Mutations in a minibinder designed against an Mlp-like protein

The target is an Mlp-like protein from Thalictrum thalictroides.

Target sequence: MAAAESNKLDIATDVKCPPHKFYEMLKYTLHHLPLAFPETFKTTEILEGDGESVGTIRLWTYVLPGTTEVLSCKEKVEVIDDENMWIVCKVLEGDLLDQYQHFQIKIHVIPQNEGCSVKWTVEYGKCSEGISDPHHYLDLFVMNNNKLDAYIASKA

Starting binder sequence: SSEDDADMLIYYMLGREKLLDAMVTGEDSPEIRELKEKNEKIFEKHPEIKEEFEKRLEERKAAQ

Predicted structure:
Amino acid sequence: MAAAESNKLDIATDVKCPPHKFYEMLKYTLHHLPLAFPETFKTTEILEGDGESVGTIRLWTYVLPGTTEVLSCKEKVEVIDDENMWIVCKVLEGDLLDQYQHFQIKIHVIPQNEGCSVKWTVEYGKCSEGISDPHHYLDLFVMNNNKLDAYIASKA
Amino acid sequence: SSEDDADMLIYYMLGREKLLDAMVTGEDSPEIRELKEKNEKIFEKHPEIKEEFEKRLEERKAAQ
Repeated sequence: MAAAESNKLDIATDVKCPPHKFYEMLKYTLHHLPLAFPETFKTTEILEGDGESVGTIRLWTYVLPGTTEVLSCKEKVEVIDDENMWIVCKVLEGDLLDQYQHFQIKIHVIPQNEGCSVKWTVEYGKCSEGISDPHHYLDLFVMNNNKLDAYIASKA
Repeated sequence: SSEDDADMLIYYMLGREKLLDAMVTGEDSPEIRELKEKNEKIFEKHPEIKEEFEKRLEERKAAQ
């Protein structure tokens, strides 16, 4: 029996938004993304909790970049660290668990001289060796950040 | 259009905490007046967002 893999991928994108402002948006209003970007985020429902604290469970339906299939994911907010400005969410259920034994997302807002760097880290296990690394999820996160940053820049 | 909706929502998402804080403390400045004015459209178009905002405002006032 092969041991389960545990892998980690990350990517960082620079945004011009002030770090605390971007962090607060992620912490408090992320569930409104379907109204802003309905081509990508179809629905978000808060199943448990208030949407703003550890223990919040959200059900998303969404489309990955370059695809048309609508996928679903139930995730739980496991960590909110306001001092360091990071949030950790764990996937409880969803289409991606057909390919990954576990899937956890960390979002870290890192101040820069101007704006911030937003680092997305996925920690995951593959169900088998033939399963691809989840780069298309990193692509989703980067695309969302770039869309938000572009809106901020267009309003400067 | 959907682009106009995105603009209004992104503005709300990025300014929501500042507006909540100001309404708890009673701050009244040109910046806060602008936040209130620009967010009125999203509140009119999406009453569920307005209801959520007002609930959070009351909760934060009660926690003071």

All structures and changes in binding described here are computed predictions, not measurements.

Round 1 tests Arg56Met+Arg60Gln in the binder's third helix. Both arginines form salt bridges with target Glu52, and Arg56 also hydrogen-bonds to the backbone of target Asp50. Compared with the starting design, which is the parent, the pair produces much looser predicted binding. No reliable bound structure emerges, plausibly because neutral side chains cannot pair with this acidic loop.

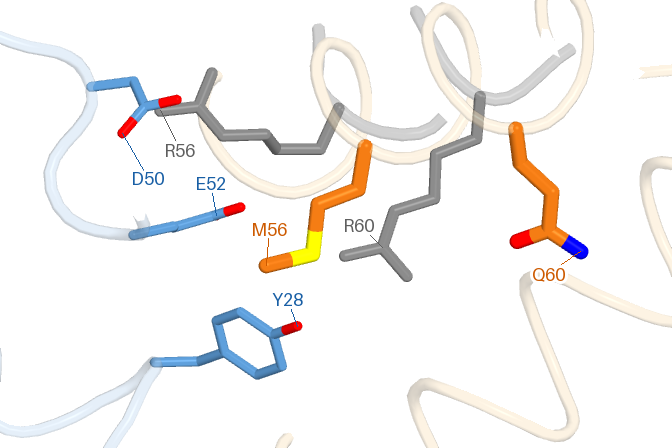
Arg56Met+Arg60Gln near target Tyr28, Asp50 and Glu52, with old side chains in gray, new ones in orange and target residues in blue. The close-ups each come from a single predicted structure, whose polar contacts are dashed; only those that persist from model to model count as bonds in the text.

Round 2 tests Asp7Glu+Leu9Ile in the first helix. Asp7 lies against target Tyr151 and pairs with Lys155, while Leu9 contacts target His32, Leu35 and Ala36. The variant is predicted to bind far better and becomes the parent. Glu7 keeps Tyr151 without the salt bridge, and Ile9 keeps Leu35 and Ala36. Binder Tyr12 now meets target His32, and binder Met13 gains a backbone hydrogen bond to target Thr29. The helix may sit more snugly, though neither mutation can be credited alone.

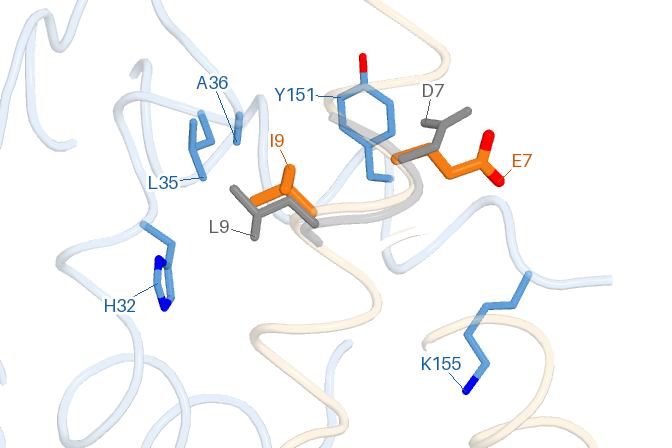
Asp7Glu+Leu9Ile beside target His32, Leu35, Ala36, Tyr151 and Lys155.

Round 3 tests Met13Phe+Glu17Asp. Met13 nestles among target Met25, Thr29, Leu30, His32 and Leu33, and Glu17 rests on target Glu24 and Tyr28. The mutations likely make the binder much looser, and its placement becomes uncertain. A rigid ring may not fit where flexible methionine does, and aspartate has less reach than glutamate.

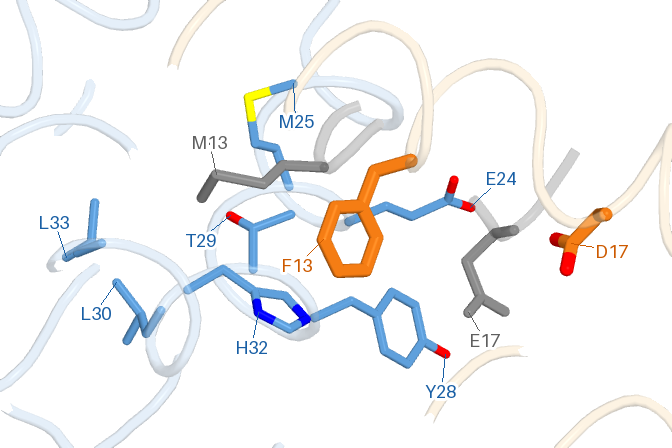
Met13Phe+Glu17Asp among target Glu24, Met25, Tyr28, Thr29 and Leu33.

Round 4 combines Glu3Asn, at a residue that only grazes target Tyr151, with Glu17Arg, at the contact with target Glu24 and Tyr28. Predicted binding is much looser than the parent's, with no dependable complex. Arginine might be expected to attract Glu24, but no such benefit is apparent.

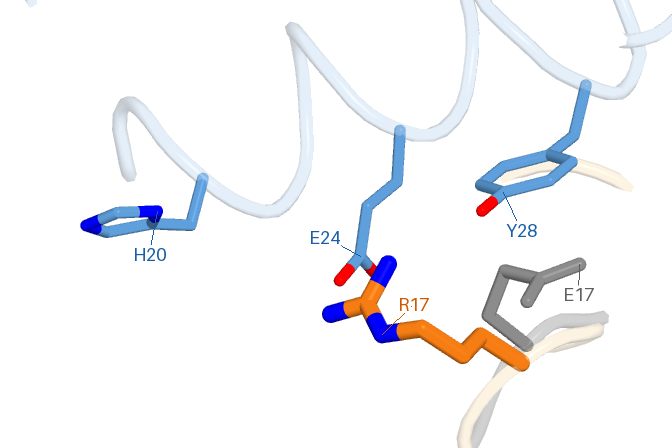
Glu17Arg, overlaid on the parent's pose, near target His20, Glu24 and Tyr28.

Round 5 pairs Glu17Leu, again facing target Glu24 and Tyr28, with His46Met, at a binder loop residue touching target Leu35. The variant binds far worse in the prediction. Leu17 keeps only Glu24, and Met46 makes no stable contact. Binder Met13 loses target Leu33 and its hydrogen bond to Thr29, and binder Arg16 also leaves Thr29, suggesting that the first helix shifts.

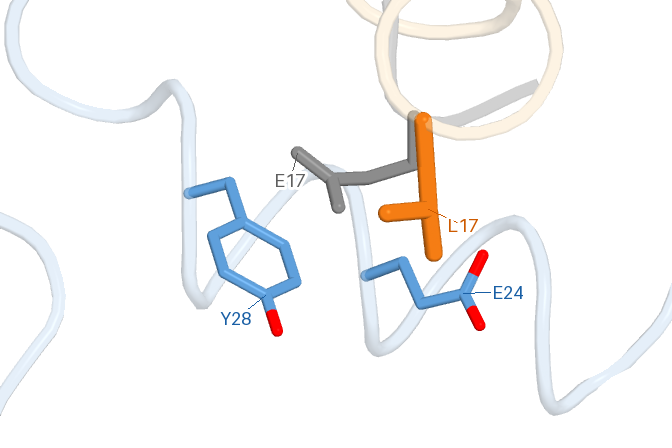
Glu17Leu beside target Glu24 and Tyr28.

Round 6 tests Leu14Gln+Glu17Gln. Leu14 contacts target Lys21, Met25 and Ile152, adjoining the Glu24 and Tyr28 patch under Glu17. These mutations likely yield a much looser binder, whose position cannot be modelled with confidence. A polar amide may suit the greasy surroundings of position 14 poorly, or the charge of Glu17 may matter.

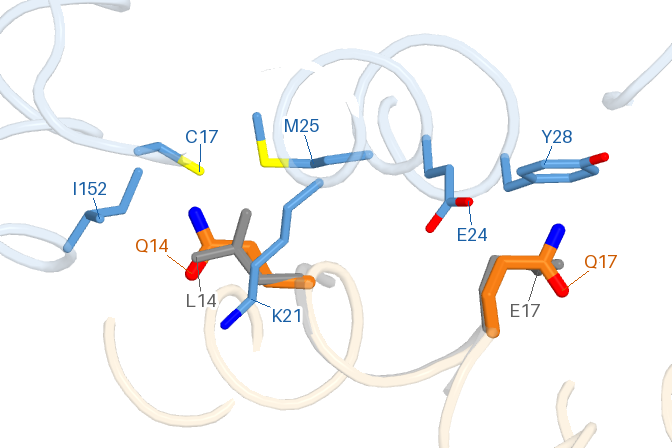
Leu14Gln+Glu17Gln, overlaid on the parent's pose, near target Lys21, Glu24, Met25, Tyr28 and Ile152.

Round 7 tests Leu14Glu+Arg56His, altering the contact with target Lys21, Met25 and Ile152 and the anchor on target Asp50 and Glu52. The pair produces looser predicted binding. Glu14 forms a salt bridge with Lys21 but loses Met25, while His56 hydrogen-bonds to target Glu52 without the salt bridge or the bond to Asp50. The new ion pair apparently does not repay these losses.

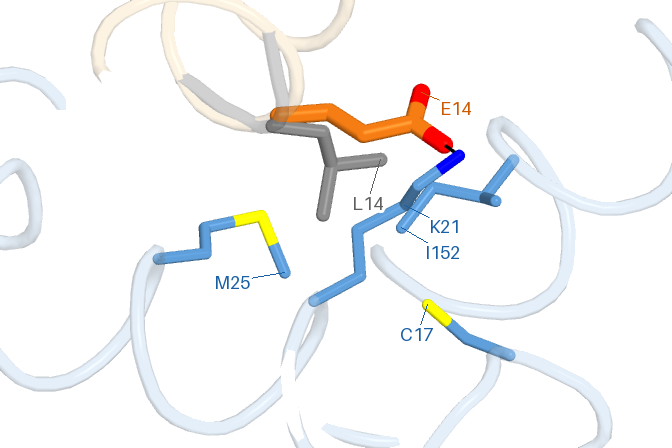
Leu14Glu beside target Lys21, Met25 and Ile152.

Round 8 tests Glu3Ile+Arg16Phe. Glu3 brushes target Tyr151, whereas Arg16 lies on target Thr29 and forms a salt bridge with target Glu52. The variant is predicted to bind far worse. Neither new residue holds a contact, and binder Met13 again loses target Leu33 and its bond to Thr29. Removing the charge at position 16 is a plausible cause.

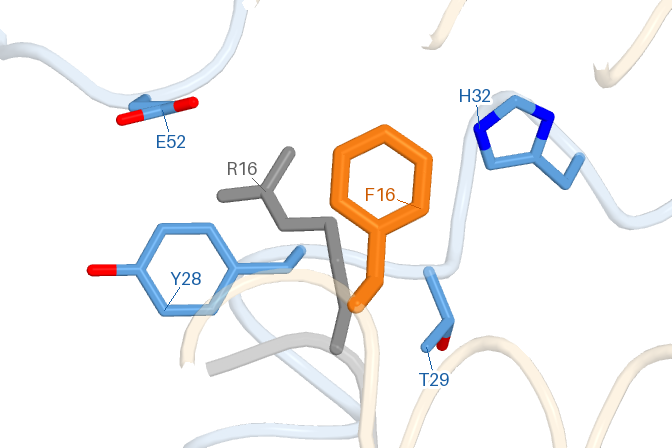
Arg16Phe near target Tyr28, Thr29, His32 and Glu52.

Round 9 makes Arg16His+Glu52Ser in the binder. Arg16 engages target Thr29 and Glu52, while the binder's own Glu52 hydrogen-bonds to target His31 and His32. The mutations likely make the binder looser. His16 contacts Tyr28 and Thr29 without a salt bridge, and Ser52 seems too short to bond with the histidines. Binder Met13 and Arg56 also lose hydrogen bonds, and binder Glu59 comes near the like charge of target Glu52.

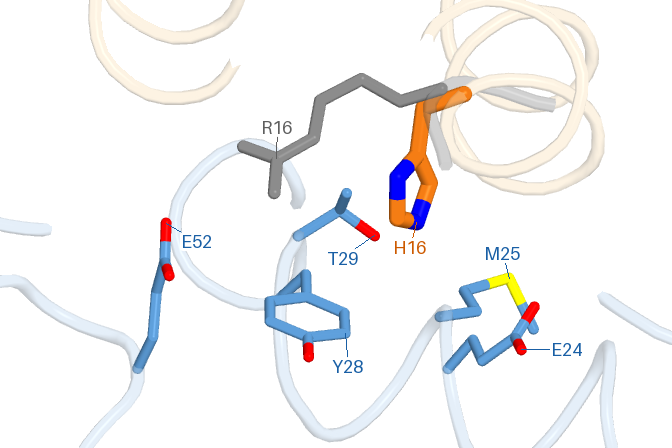
Arg16His near target Tyr28, Thr29 and Glu52.

Round 10 tests Ile10Val+Met13Lys. Ile10 sits against target Phe37, Leu148 and Tyr151, and Met13 fills the site around target Met25 and Leu33. Computed binding is much looser, and no trustworthy pose is found. Valine offers less nonpolar surface, and lysine would bring a charge into a largely hydrophobic site.

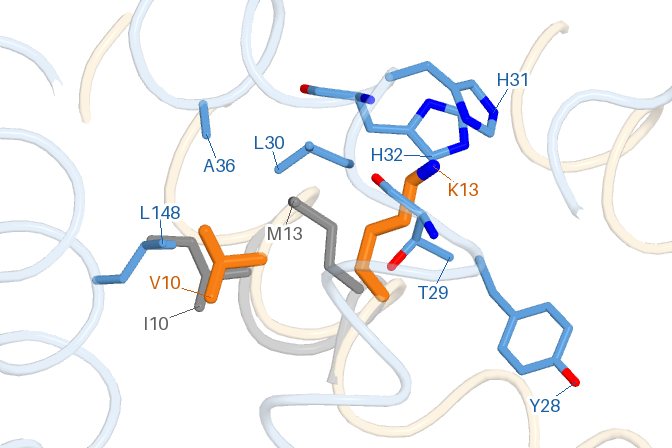
Ile10Val+Met13Lys, overlaid on the parent's pose, near target Thr29, Leu30, His32, Ala36 and Leu148.

Round 11 tests Ile9Tyr+Glu17Lys. Ile9 covers target Leu35 and Ala36, and Glu17 meets target Glu24 and Tyr28. The variant is expected to bind far worse, and its bound arrangement is unresolved. Tyrosine may crowd the surface that isoleucine fits, and a positive charge at position 17 again brings no evident benefit.

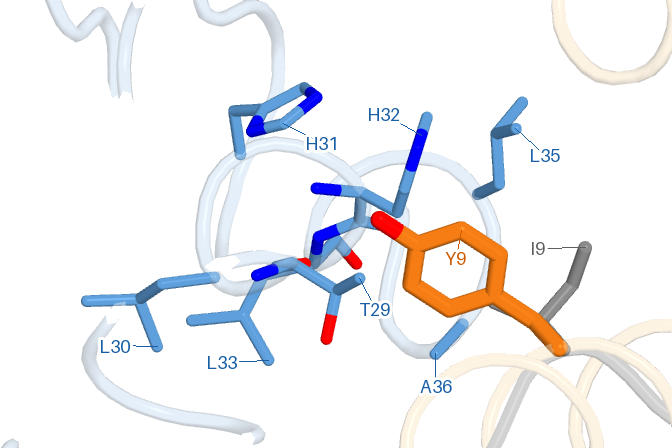
Ile9Tyr, overlaid on the parent's pose, near target His32, Leu35 and Ala36.

Round 12 tests Leu14Ala+His46Phe. Leu14 touches target Lys21, Met25 and Ile152, and His46 touches target Leu35. The mutations likely make the binder tighter, and both are carried into a new parent. Ala14 keeps Lys21 and Ile152, while Phe46 only skims Leu35. The gains appear elsewhere: binder Ile10 adds target Ala36 and Ile152, and binder Glu48 reaches Leu35. A smaller residue at position 14 may let the helix settle closer, although Phe46 could also contribute.

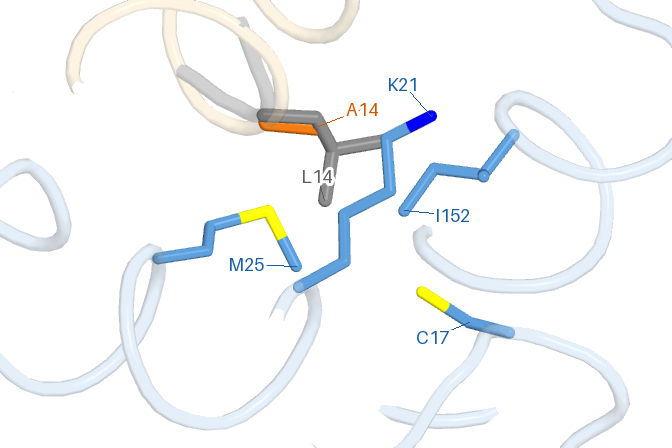
Leu14Ala beside target Lys21, Met25 and Ile152.

Round 13 tests Ala6Met+Met13Leu. Ala6 is tucked against target Ala36, Phe37 and Tyr151, and Met13 against target Met25, Thr29, His32 and Leu33. Relative to the new parent, the pair produces much looser predicted binding and no credible complex. Position 6 may lack room for methionine, and branched leucine may fit position 13 poorly despite being hydrophobic.

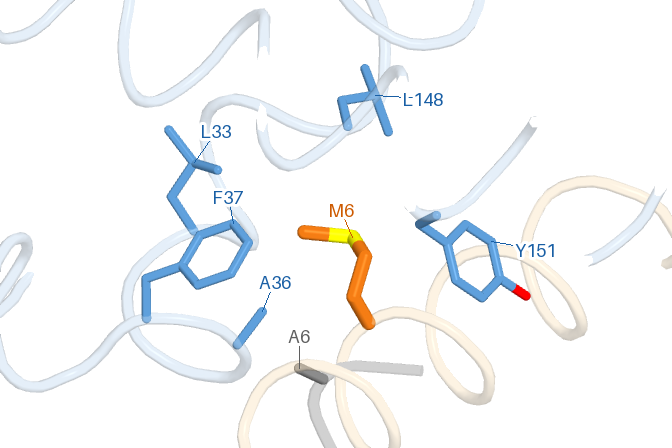
Ala6Met near target Ala36, Phe37, Leu148 and Tyr151.

Round 14 tests Arg16Pro+Glu17Asp, replacing the neighbours that contact target Thr29 and Glu52, and Glu24 and Tyr28, respectively. The variant binds far worse in the model. Pro16 makes no lasting contact, Asp17 sits near the like charge of Glu24, and binder Arg56 loses its bond to target Asp50. Proline probably also distorts the helix, since it cannot donate a backbone hydrogen bond.

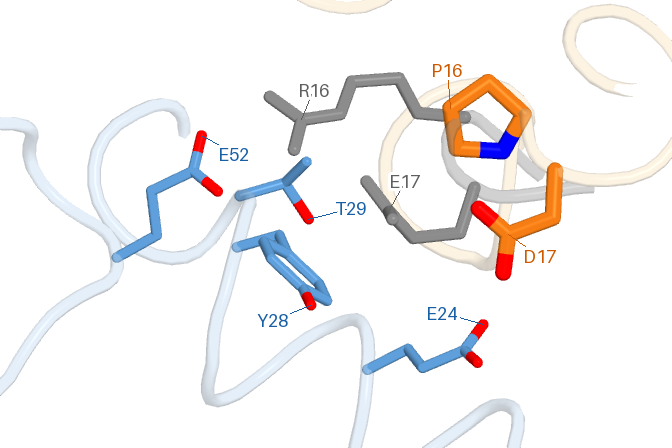
Arg16Pro+Glu17Asp near target Glu24, Tyr28, Thr29 and Glu52.

Round 15 tests Glu17Arg+Phe46Met. Glu17 still rests on target Glu24 and Tyr28, and Phe46 lightly touches target Leu35. These mutations likely give a much looser binder, with no well-defined pose. Every replacement of Glu17 has accompanied a large predicted loss, which suggests that glutamate matters here. It is never mutated alone, however, and its contacts do not explain the preference.

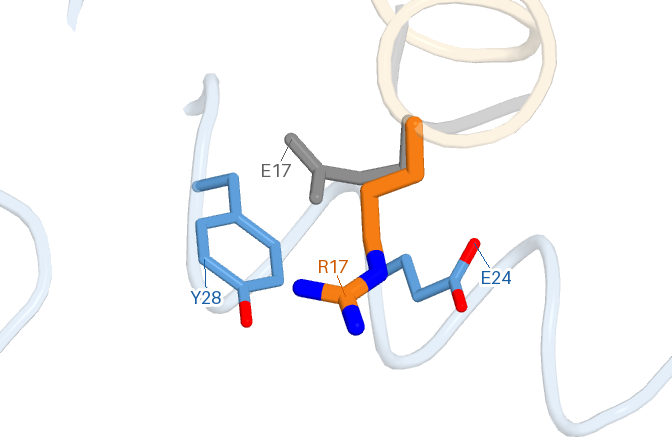
Glu17Arg, overlaid on the parent's pose, beside target Glu24 and Tyr28.

Round 16 tests Ile9Leu+Ala14Leu, restoring two starting residues. Ile9 contacts target Leu35 and Ala36, and Ala14 contacts target Lys21 and Ile152. The pair produces much looser predicted binding. The leucines keep those partners and Leu14 regains Met25, but the contacts that binder Ile10 and Glu48 gained in round 12 disappear. Because Phe46 is still present, this supports the idea that extra bulk at position 14, perhaps together with Leu9, holds the binder away.

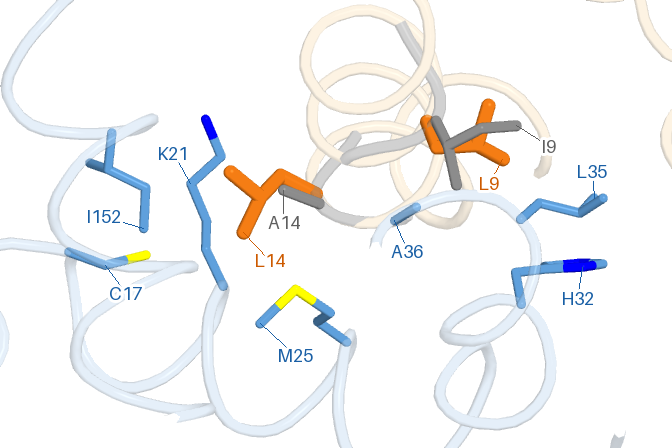
Ile9Leu+Ala14Leu near target Lys21, Met25, Leu35, Ala36 and Ile152.

Round 17 tests Tyr12Leu+Lys38Leu. Tyr12 leans on target His32, while Lys38, in the second helix, has no regular target partner. The variant is predicted to bind worse. Leu12 scarcely reaches His32, and Leu38 adds no contact. Binder Tyr11 gains target Tyr151 and Lys155, but binder Glu48 and Glu52 lose packing against target Leu35 and His32, respectively. An aromatic ring may cover His32 better than leucine can.

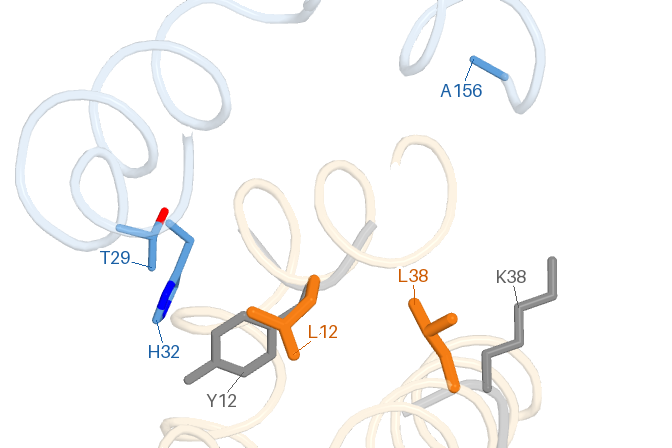
Tyr12Leu+Lys38Leu, shown with target Thr29, His32 and Ala156.

Round 18 makes Ile10Val+Glu52Lys in the binder. Ile10 now contacts target Ala36, Phe37, Leu148, Tyr151 and Ile152, and binder Glu52 hydrogen-bonds to target His31 and His32. The mutations likely make the binder much looser, leaving its docking in doubt. Valine may underfill the hydrophobic patch, and lysine cannot accept hydrogen bonds as glutamate does.

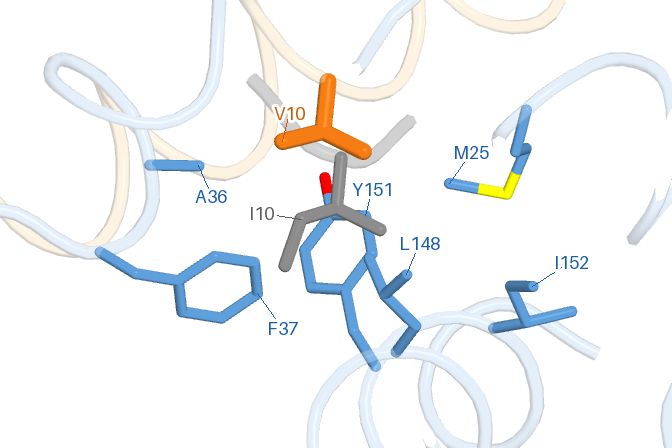
Ile10Val among target Ala36, Phe37, Leu148, Tyr151 and Ile152.

Round 19 tests Ile9Phe+Phe46Asn. Ile9 lies on target Leu35 and Ala36, and Phe46 at the edge of Leu35. The pair produces looser predicted binding. Phe9 retains both partners, Asn46 holds none, and binder Glu48 and Glu52 lose the same packing as in round 17. These changes may unsettle the third helix.

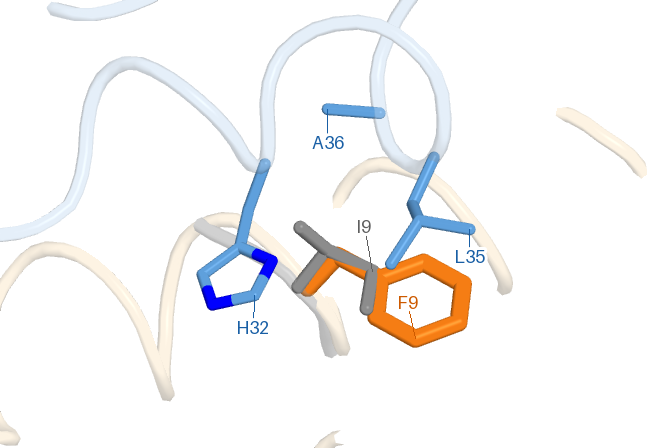
Ile9Phe beside target His32, Leu35 and Ala36.

The best design is the round 12 variant, carrying Asp7Glu+Leu9Ile+Leu14Ala+His46Phe. It is predicted to bind far better than the starting design, and its interface is modelled with confidence.

Final binder sequence: SSEDDAEMIIYYMAGREKLLDAMVTGEDSPEIRELKEKNEKIFEKFPEIKEEFEKRLEERKAAQ

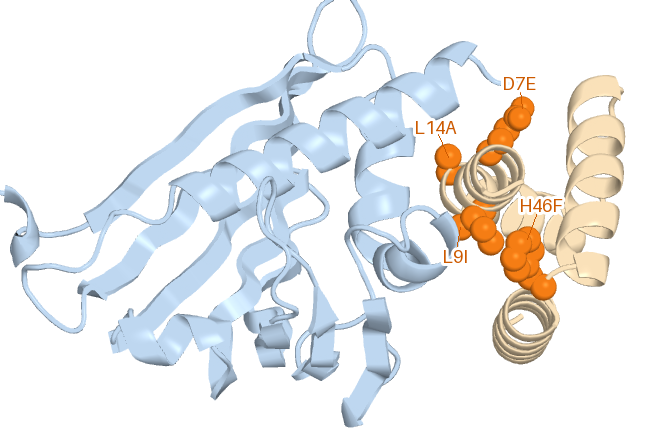
The final complex, with the target in pale blue, the binder in pale orange and side chains that differ from the start as orange spheres.

Because all mutations come in pairs, preferences at single positions remain inferences. The predictions favor a closely fitting first helix, with Ile10 on the hydrophobic patch around target Phe37, Leu148 and Ile152, and flexible Met13 between target Met25 and Leu33. They favor small residues at binder positions 6 and 14, isoleucine at 9 against target Leu35 and Ala36, and tyrosine at 12 over target His32. Glu7 and Phe46 belong to the improved design, but their own contributions are unknown.

Around this core, the predictions favor arginines at binder positions 16 and 56 facing the target's acidic Asp50 and Glu52 loop, glutamate at binder 52 for target His31 and His32, and glutamate at binder 17 against target Glu24 and Tyr28. They argue against bulk at positions 6 and 14, rings at 9, shortening Ile10, replacing Met13 or Glu17, proline within the first helix, and removing the charges that anchor the binder on the acidic loop.